# Designing a minibinder against a core-binding domain protein

The target is a core-binding (CB) domain-containing protein from Actinomycetes.

Target sequence: MRAFPVDLPSGQRYWTVIDDDLCVVPVADQWLRFLRFGRSRAELTTKSHANGAALYFRWCLATGRNWTEAARDLGLFMVWLKYTPSRPVNGSTAVVFGPGAKPVRGERRINAILTAVRGLLSHAVSVGAAPGSVLGQI

Starting binder: SLAERLLRRLRRKYRLVKRKPKGAGEGEVEYVAYDADGNLVAKLTIRARSPDDDDDDDDDGEDVSLSPDLPDDVPAVLSLL

A model of the two together, with the target as the first chain:
Amino acid sequence: MRAFPVDLPSGQRYWTVIDDDLCVVPVADQWLRFLRFGRSRAELTTKSHANGAALYFRWCLATGRNWTEAARDLGLFMVWLKYTPSRPVNGSTAVVFGPGAKPVRGERRINAILTAVRGLLSHAVSVGAAPGSVLGQI
Amino acid sequence: SLAERLLRRLRRKYRLVKRKPKGAGEGEVEYVAYDADGNLVAKLTIRARSPDDDDDDDDDGEDVSLSPDLPDDVPAVLSLL
């Protein structure tokens, strides 16, 4: 899962999310296009939101969670964000992470990611891609 | 790398021509994708990532972008991937 830039023929850029098979994640793509073009949000704001969404889906995959049901566990996502680097350091996955280690992300970055994820999940509910109960969990 | 995976997928479906974009700096390269009829369908731009980009949690040392040759009102990325 990662954010990915698309340059349209108009010269405008938007950011989407692609999975590990290089397929666009539909709910994220719909939300990010809505933010960029429907709400006229700045490109760099939508880039930040795309990165936050990509981390959420990556957490869901790494932990075996369905992304609509994972909303109840956002506290665990915050811990994962604090201690899980985006890429393996030196190609190794043997490095121990968790409480007592140095955080890999600061509180401001984590809060920005959570804001992005709440926006994604709210959008998903509004378009019928997620159940309304998700709104009470975020 | 993401660039190698995207090139591999695009090569399965399209004919790729490597070129240097007009006004490009060193380390920037462009692949132009053509369909079987010779129509341009997309461009893939690859360049070295800036080392001071603090917001990028997916840094692999390269910036990769796709430029579909479809109208603005079409979700062009979905049609290429």

All structures and binding outcomes here are computed predictions, and none has been measured.

## The binder's loops and first helix

Problem: Binder D60 forms a salt bridge with target R2, and binder L70 grazes target P9. What does D60K/L70P do to the starting design?

Solution: Predicted affinity falls, and the variant has no reliable pose. Lysine may repel the arginine, or proline may strain its loop, but the two effects cannot be separated.

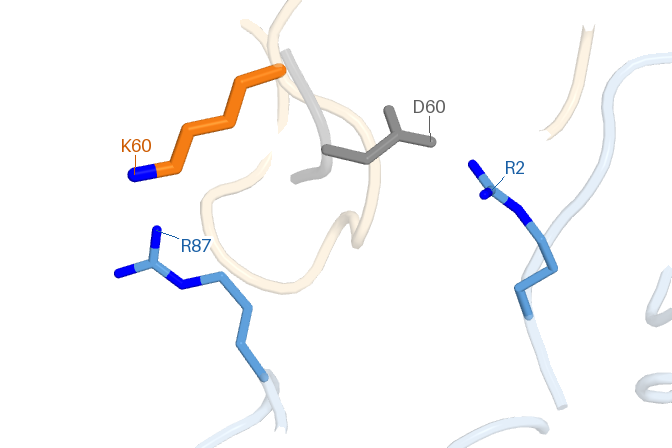
D60K near target R2 and R87, with the old side chain gray, the new one orange and target residues blue. Dashes in these pictures mark polar contacts in a single prediction; a bond that most other predictions lack is treated as absent in the text.

Problem: In helix 1, binder R5 hydrogen-bonds to the backbone of target D20 and rests on target L22. Binder loop residue P68 lies against target V6. How does R5K/P68S fare?

Solution: It is a poorer predicted binder and cannot be placed with confidence. Either swap could have removed a useful contact.

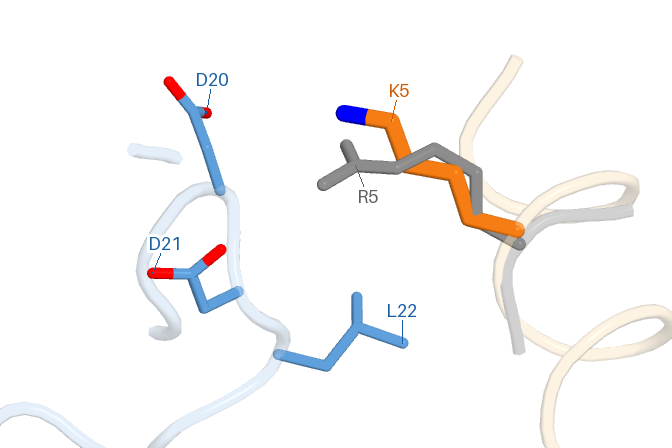
R5K beside target D20, D21 and L22.

Problem: What if P68V alone replaces the binder proline that lies against target V6?

Solution: Computed binding goes up sharply, and this variant becomes the incumbent, the design that later swaps build on. V68 makes a backbone-to-backbone hydrogen bond with target D7, and binder P71 settles against target L8, Y14 and R33, though some contacts elsewhere are lost. Valine has the amide hydrogen that proline lacks, so it probably extends the pairing between binder strand 4 and the target's strand. Serine has one too, so either valine's strand-favoring shape also matters or R5K masked a benefit.

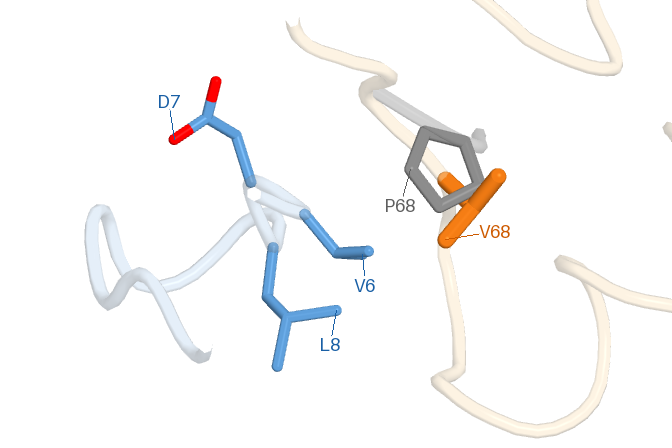
P68V beside target V6, D7 and L8.

Problem: Binder V68 now pairs with target D7, while its loop neighbor D69 brushes target L8 and P9. What follows from V68N/D69L?

Solution: The variant is far inferior by the score. N68 keeps the backbone bond, but the pose shifts, binder S65 loses its hydrogen bond to target D7, and binder D56 loses its salt bridges. The backbone bond alone is apparently not enough.

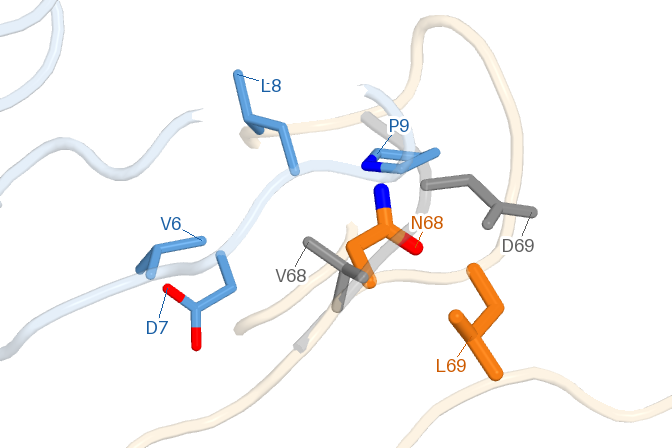
V68N/D69L alongside target V6, D7, L8 and P9.

Problem: Binder loop residue L70 only skims target L8. What does L70P do by itself?

Solution: Predicted affinity falls steeply, and no dependable pose emerges. With so little direct contact at stake, proline's constraint on the backbone is a plausible cause.

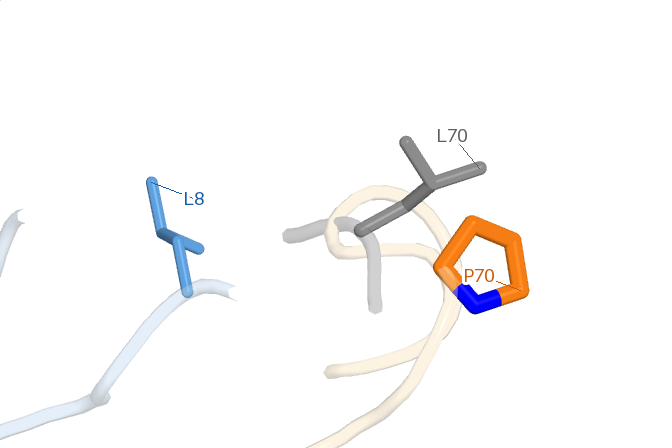
L70P near target L8.

## The second helix and the acidic loop

Problem: In helix 2, binder D72 forms a salt bridge with target R33, and binder V74 sits against target V6 and V24. How does D72V/V74A compare?

Solution: It is a much poorer predicted binder. V72 reaches target L8 and F37 and makes a backbone hydrogen bond to target R33, but A74 leaves the target valines, and binder P71 loses target L8 and Y14. The new contacts seem a poor trade for the old packing and charge pair.

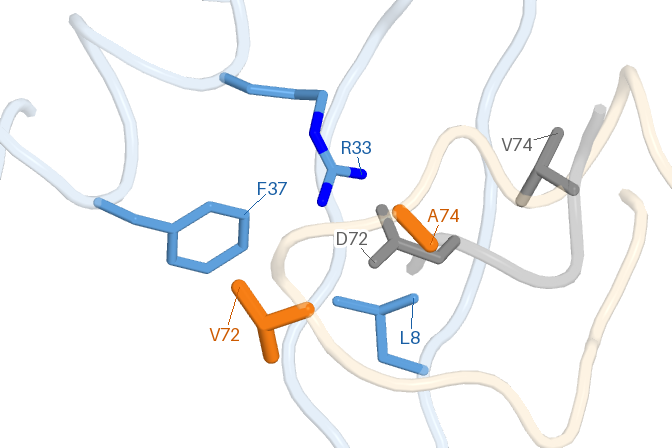
D72V/V74A near target L8, R33 and F37, with the old binder overlaid on the new pose.

Problem: D58, in the binder's acidic loop, has only a glancing contact with target R2. Does D58N matter?

Solution: The swap is predicted to be neutral and is not kept. N58 hydrogen-bonds to target R2, which may simply offset the lost charge attraction.

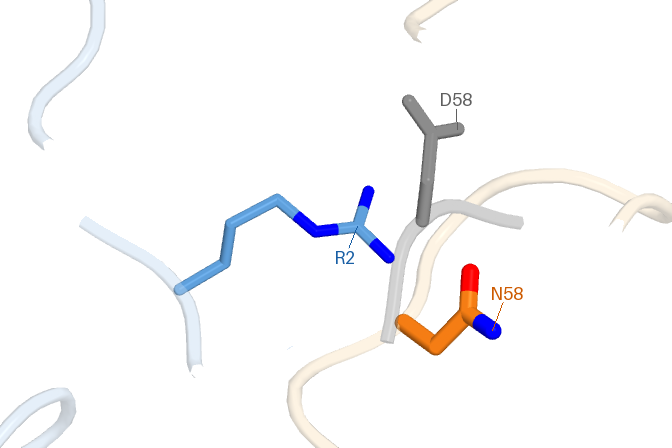
D58N beside target R2.

Problem: In the same loop, binder D56 touches target L55, hydrogen-bonds to target S86 and forms salt bridges with target R105 and R109. What happens with D56S?

Solution: Computed binding is about level, and the incumbent stays. S56 holds no lasting contact, so the old interactions may be worth little, as is common for charge pairs on flexible, water-exposed loops.

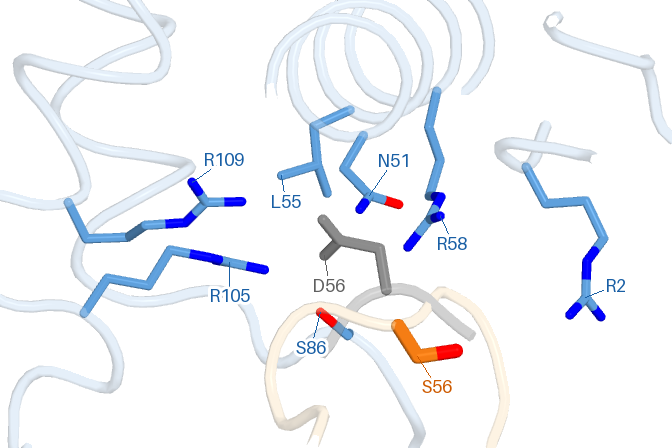
D56S among target L55, S86, R105 and R109.

## Strand 4 and the surrounding helices and loops

Problem: Binder R5 contacts target D20 and L22, and binder D69 lightly meets target L8 and P9. What is the effect of R5M/D69H?

Solution: The pair is predicted to be strongly deleterious, and the pose becomes uncertain. Methionine cannot donate arginine's side-chain hydrogen bond, though the histidine may share the blame.

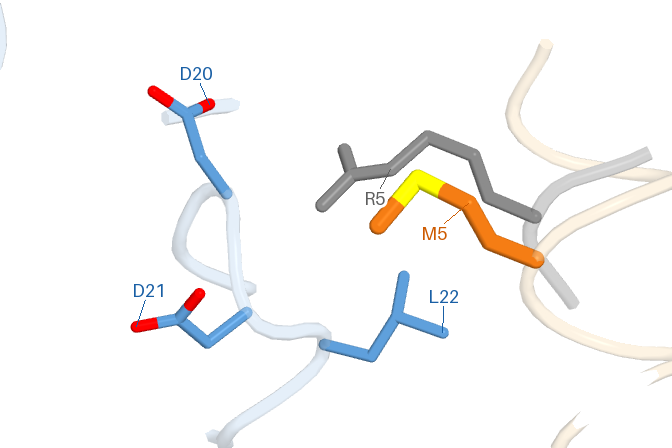
R5M beside target D20, D21 and L22.

Problem: Binder loop residue D57 grazes target R2, while binder V74 nestles against target V6 and V24. What about D57F/V74F?

Solution: Computed binding goes far down, with no trustworthy pose. A ring may be too bulky at position 74, but neither swap is isolated.

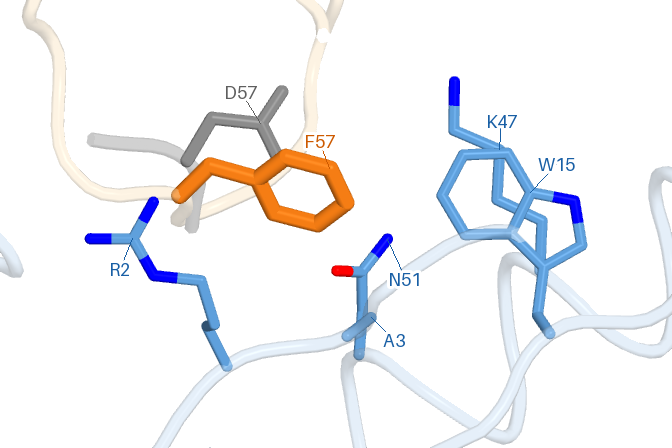
D57F near target R2, A3, W15, K47 and N51.

Problem: On strand 4, binder S67 scarcely meets target D7. How does S67R perform?

Solution: Predicted affinity falls a long way. R67 lies against target D7, but the pose shifts, binder S65 loses its bond to that aspartate, and binder P71 leaves target L8 and Y14. The disruption probably outweighs any charge attraction.

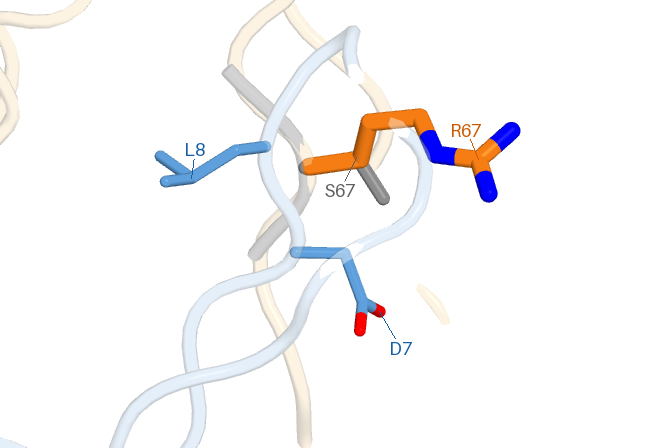
S67R beside target D7 and L8.

Problem: Binder D69 skims target L8 and P9, and binder L78, in helix 2, skims target L22. What does D69V/L78M bring?

Solution: By the score, it is inferior. M78 gains hydrophobic contact with target F4, I18 and V24, yet binder S65 and P71 lose the same contacts as with S67R. Those may count for more.

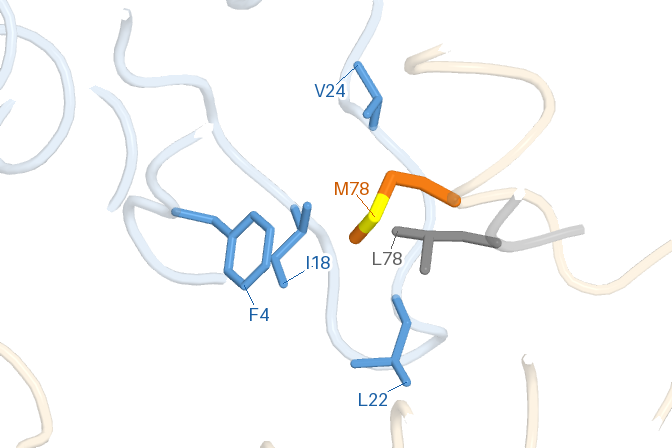
L78M among target F4, I18, L22 and V24.

Problem: Binder D63, on strand 4, has no stable target contact, and binder P75, in helix 2, just reaches target V24. How does D63F/P75A fare?

Solution: Predicted affinity rises, and this variant becomes the incumbent. F63 lies against target P5, R13 and W15, whose rings and flat guanidinium group suit an aromatic partner. A75 rests on target V24 and may give a more regular helix. Either swap, or both, could supply the gain.

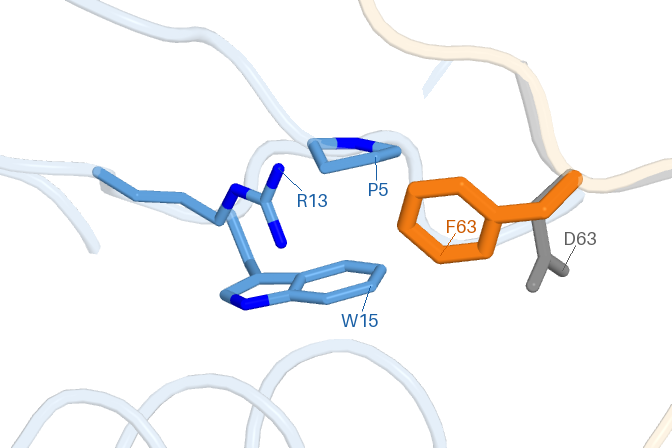
D63F beside target P5, R13 and W15.

Problem: Binder D73, in helix 2, makes no lasting contact with the target. What does D73T do?

Solution: Computed binding goes down. T73 has no stable partner either, so the contacts do not explain the result.

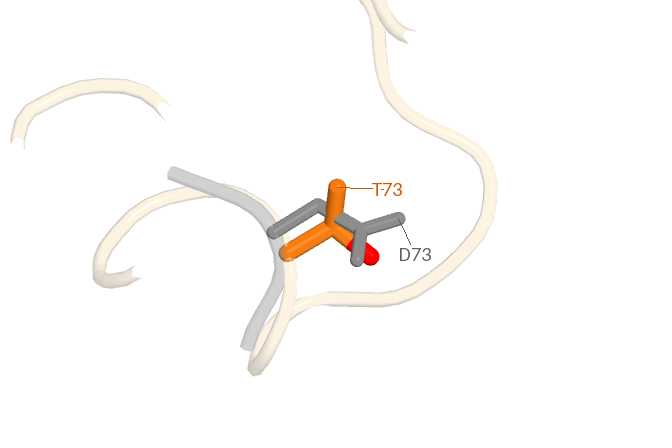
D73T, with no target residue near enough to draw.

## Loop and helix contacts around the paired strands

Problem: In the incumbent, binder D57 forms a salt bridge with target R58. What follows from D57A?

Solution: Predicted affinity hardly moves, and the swap is not adopted. A57 only brushes target N51 and S86, but binder D56 and D58 gain contacts with target L55 and R2 respectively, perhaps compensating.

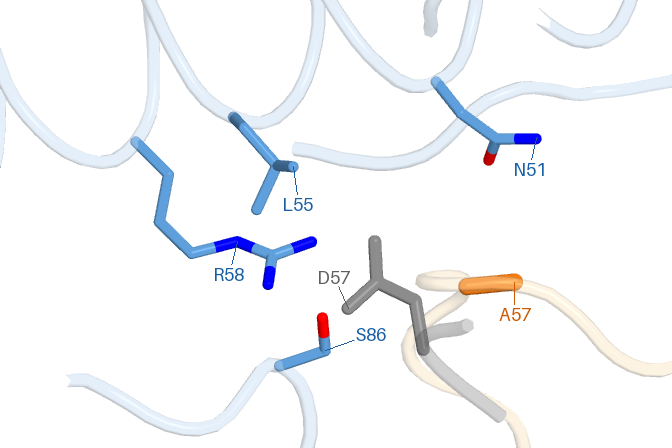
D57A near target N51, L55, R58 and S86.

Problem: Binder L70 still grazes target L8. How does L70P behave with F63 and A75 in place?

Solution: It is predicted to be highly deleterious. P70 makes no stable contact, and neighboring P71 loses its packing against target Y14 and R33, which suggests that consecutive prolines distort the entry to helix 2.

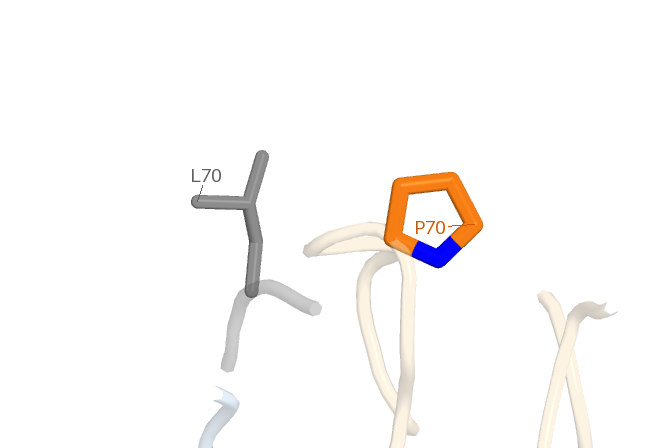
L70P, with the old binder overlaid on the new pose and no target residue near enough to draw.

Problem: Binder S67 and L70 lightly touch target D7 and L8 respectively. What does the combination S67R/L70P do?

Solution: It is a poorer predicted binder than the incumbent, though by less than L70P alone. Binder P71 again loses target Y14 and R33. R67 lies along target D7 and P9, which may soften the loss in an already altered loop.

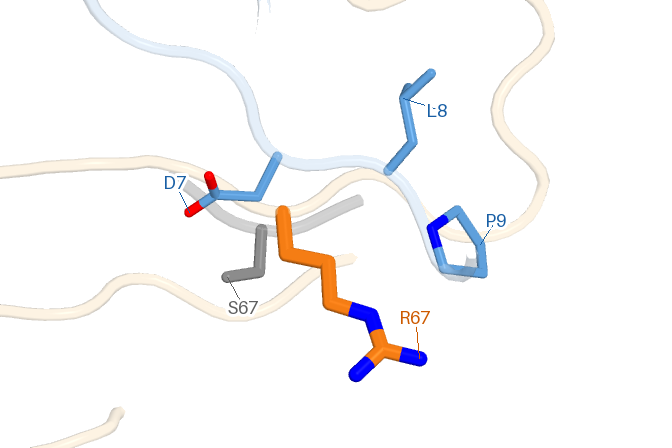
S67R beside target D7, L8 and P9.

Problem: In helix 1, binder R9 hydrogen-bonds to the backbone of target D21 and leans on target L22, while binder loop residue D55 has no stable target partner. What is the effect of R9K/D55A?

Solution: The pair is predicted to be neutral, so the incumbent stands. K9 keeps both contacts and also bonds to the backbone of target L22, while A55 stays unengaged. Lysine seems able to do arginine's job here.

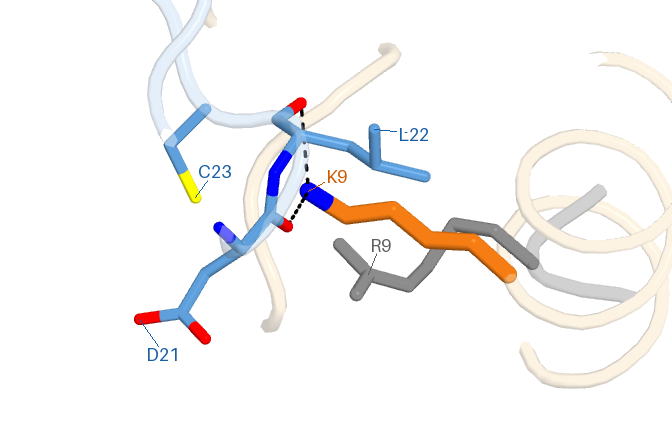
R9K beside target D21, L22 and C23.

## The whole interface

The best design carries D63F/P68V/P75A. It is far superior to the start by the score, and its interface is predicted with confidence.

Final binder: SLAERLLRRLRRKYRLVKRKPKGAGEGEVEYVAYDADGNLVAKLTIRARSPDDDDDDDDDGEFVSLSVDLPDDVAAVLSLL

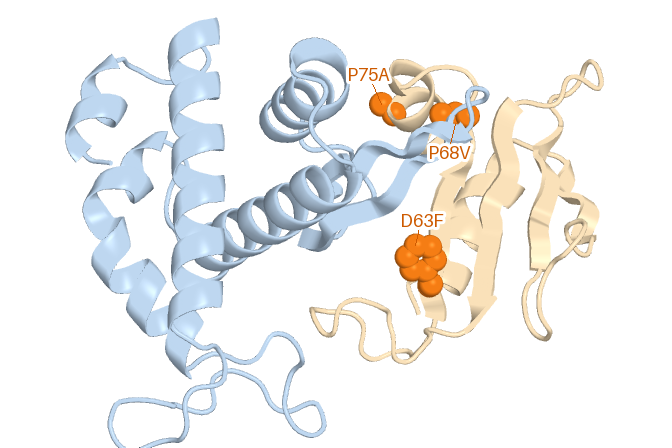
The final complex, with the target pale blue, the binder pale orange and the D63F/P68V/P75A side chains as orange spheres.

The predictions favor a binder that pairs backbones with target P5 and D7, through binder L66 and V68, with S65 also hydrogen-bonding to target D7. Valine at position 68 is the one gain traced to a single swap. Binder P71 then covers target L8, Y14 and R33, and binder D72 supplies a negative charge for that arginine.

Around this core, the favored binder has aromatic F63 on target P5, R13 and W15, and compact, nonpolar V74 and A75 on target V24. In helix 1, binder L2 and L6 cover target F4, while long, basic side chains at positions 5 and 9 reach the backbone of target D20 and D21. The charges at binder positions 56 to 58 appear individually dispensable.

The predictions disfavor proline at binder position 70, arginine at 67 and threonine at 73. Swaps at 5, 69 and 74 also call for caution, though they appear only in pairs. Above all, the predictions argue against gaining new packing at the cost of the contacts made by binder S65 and P71.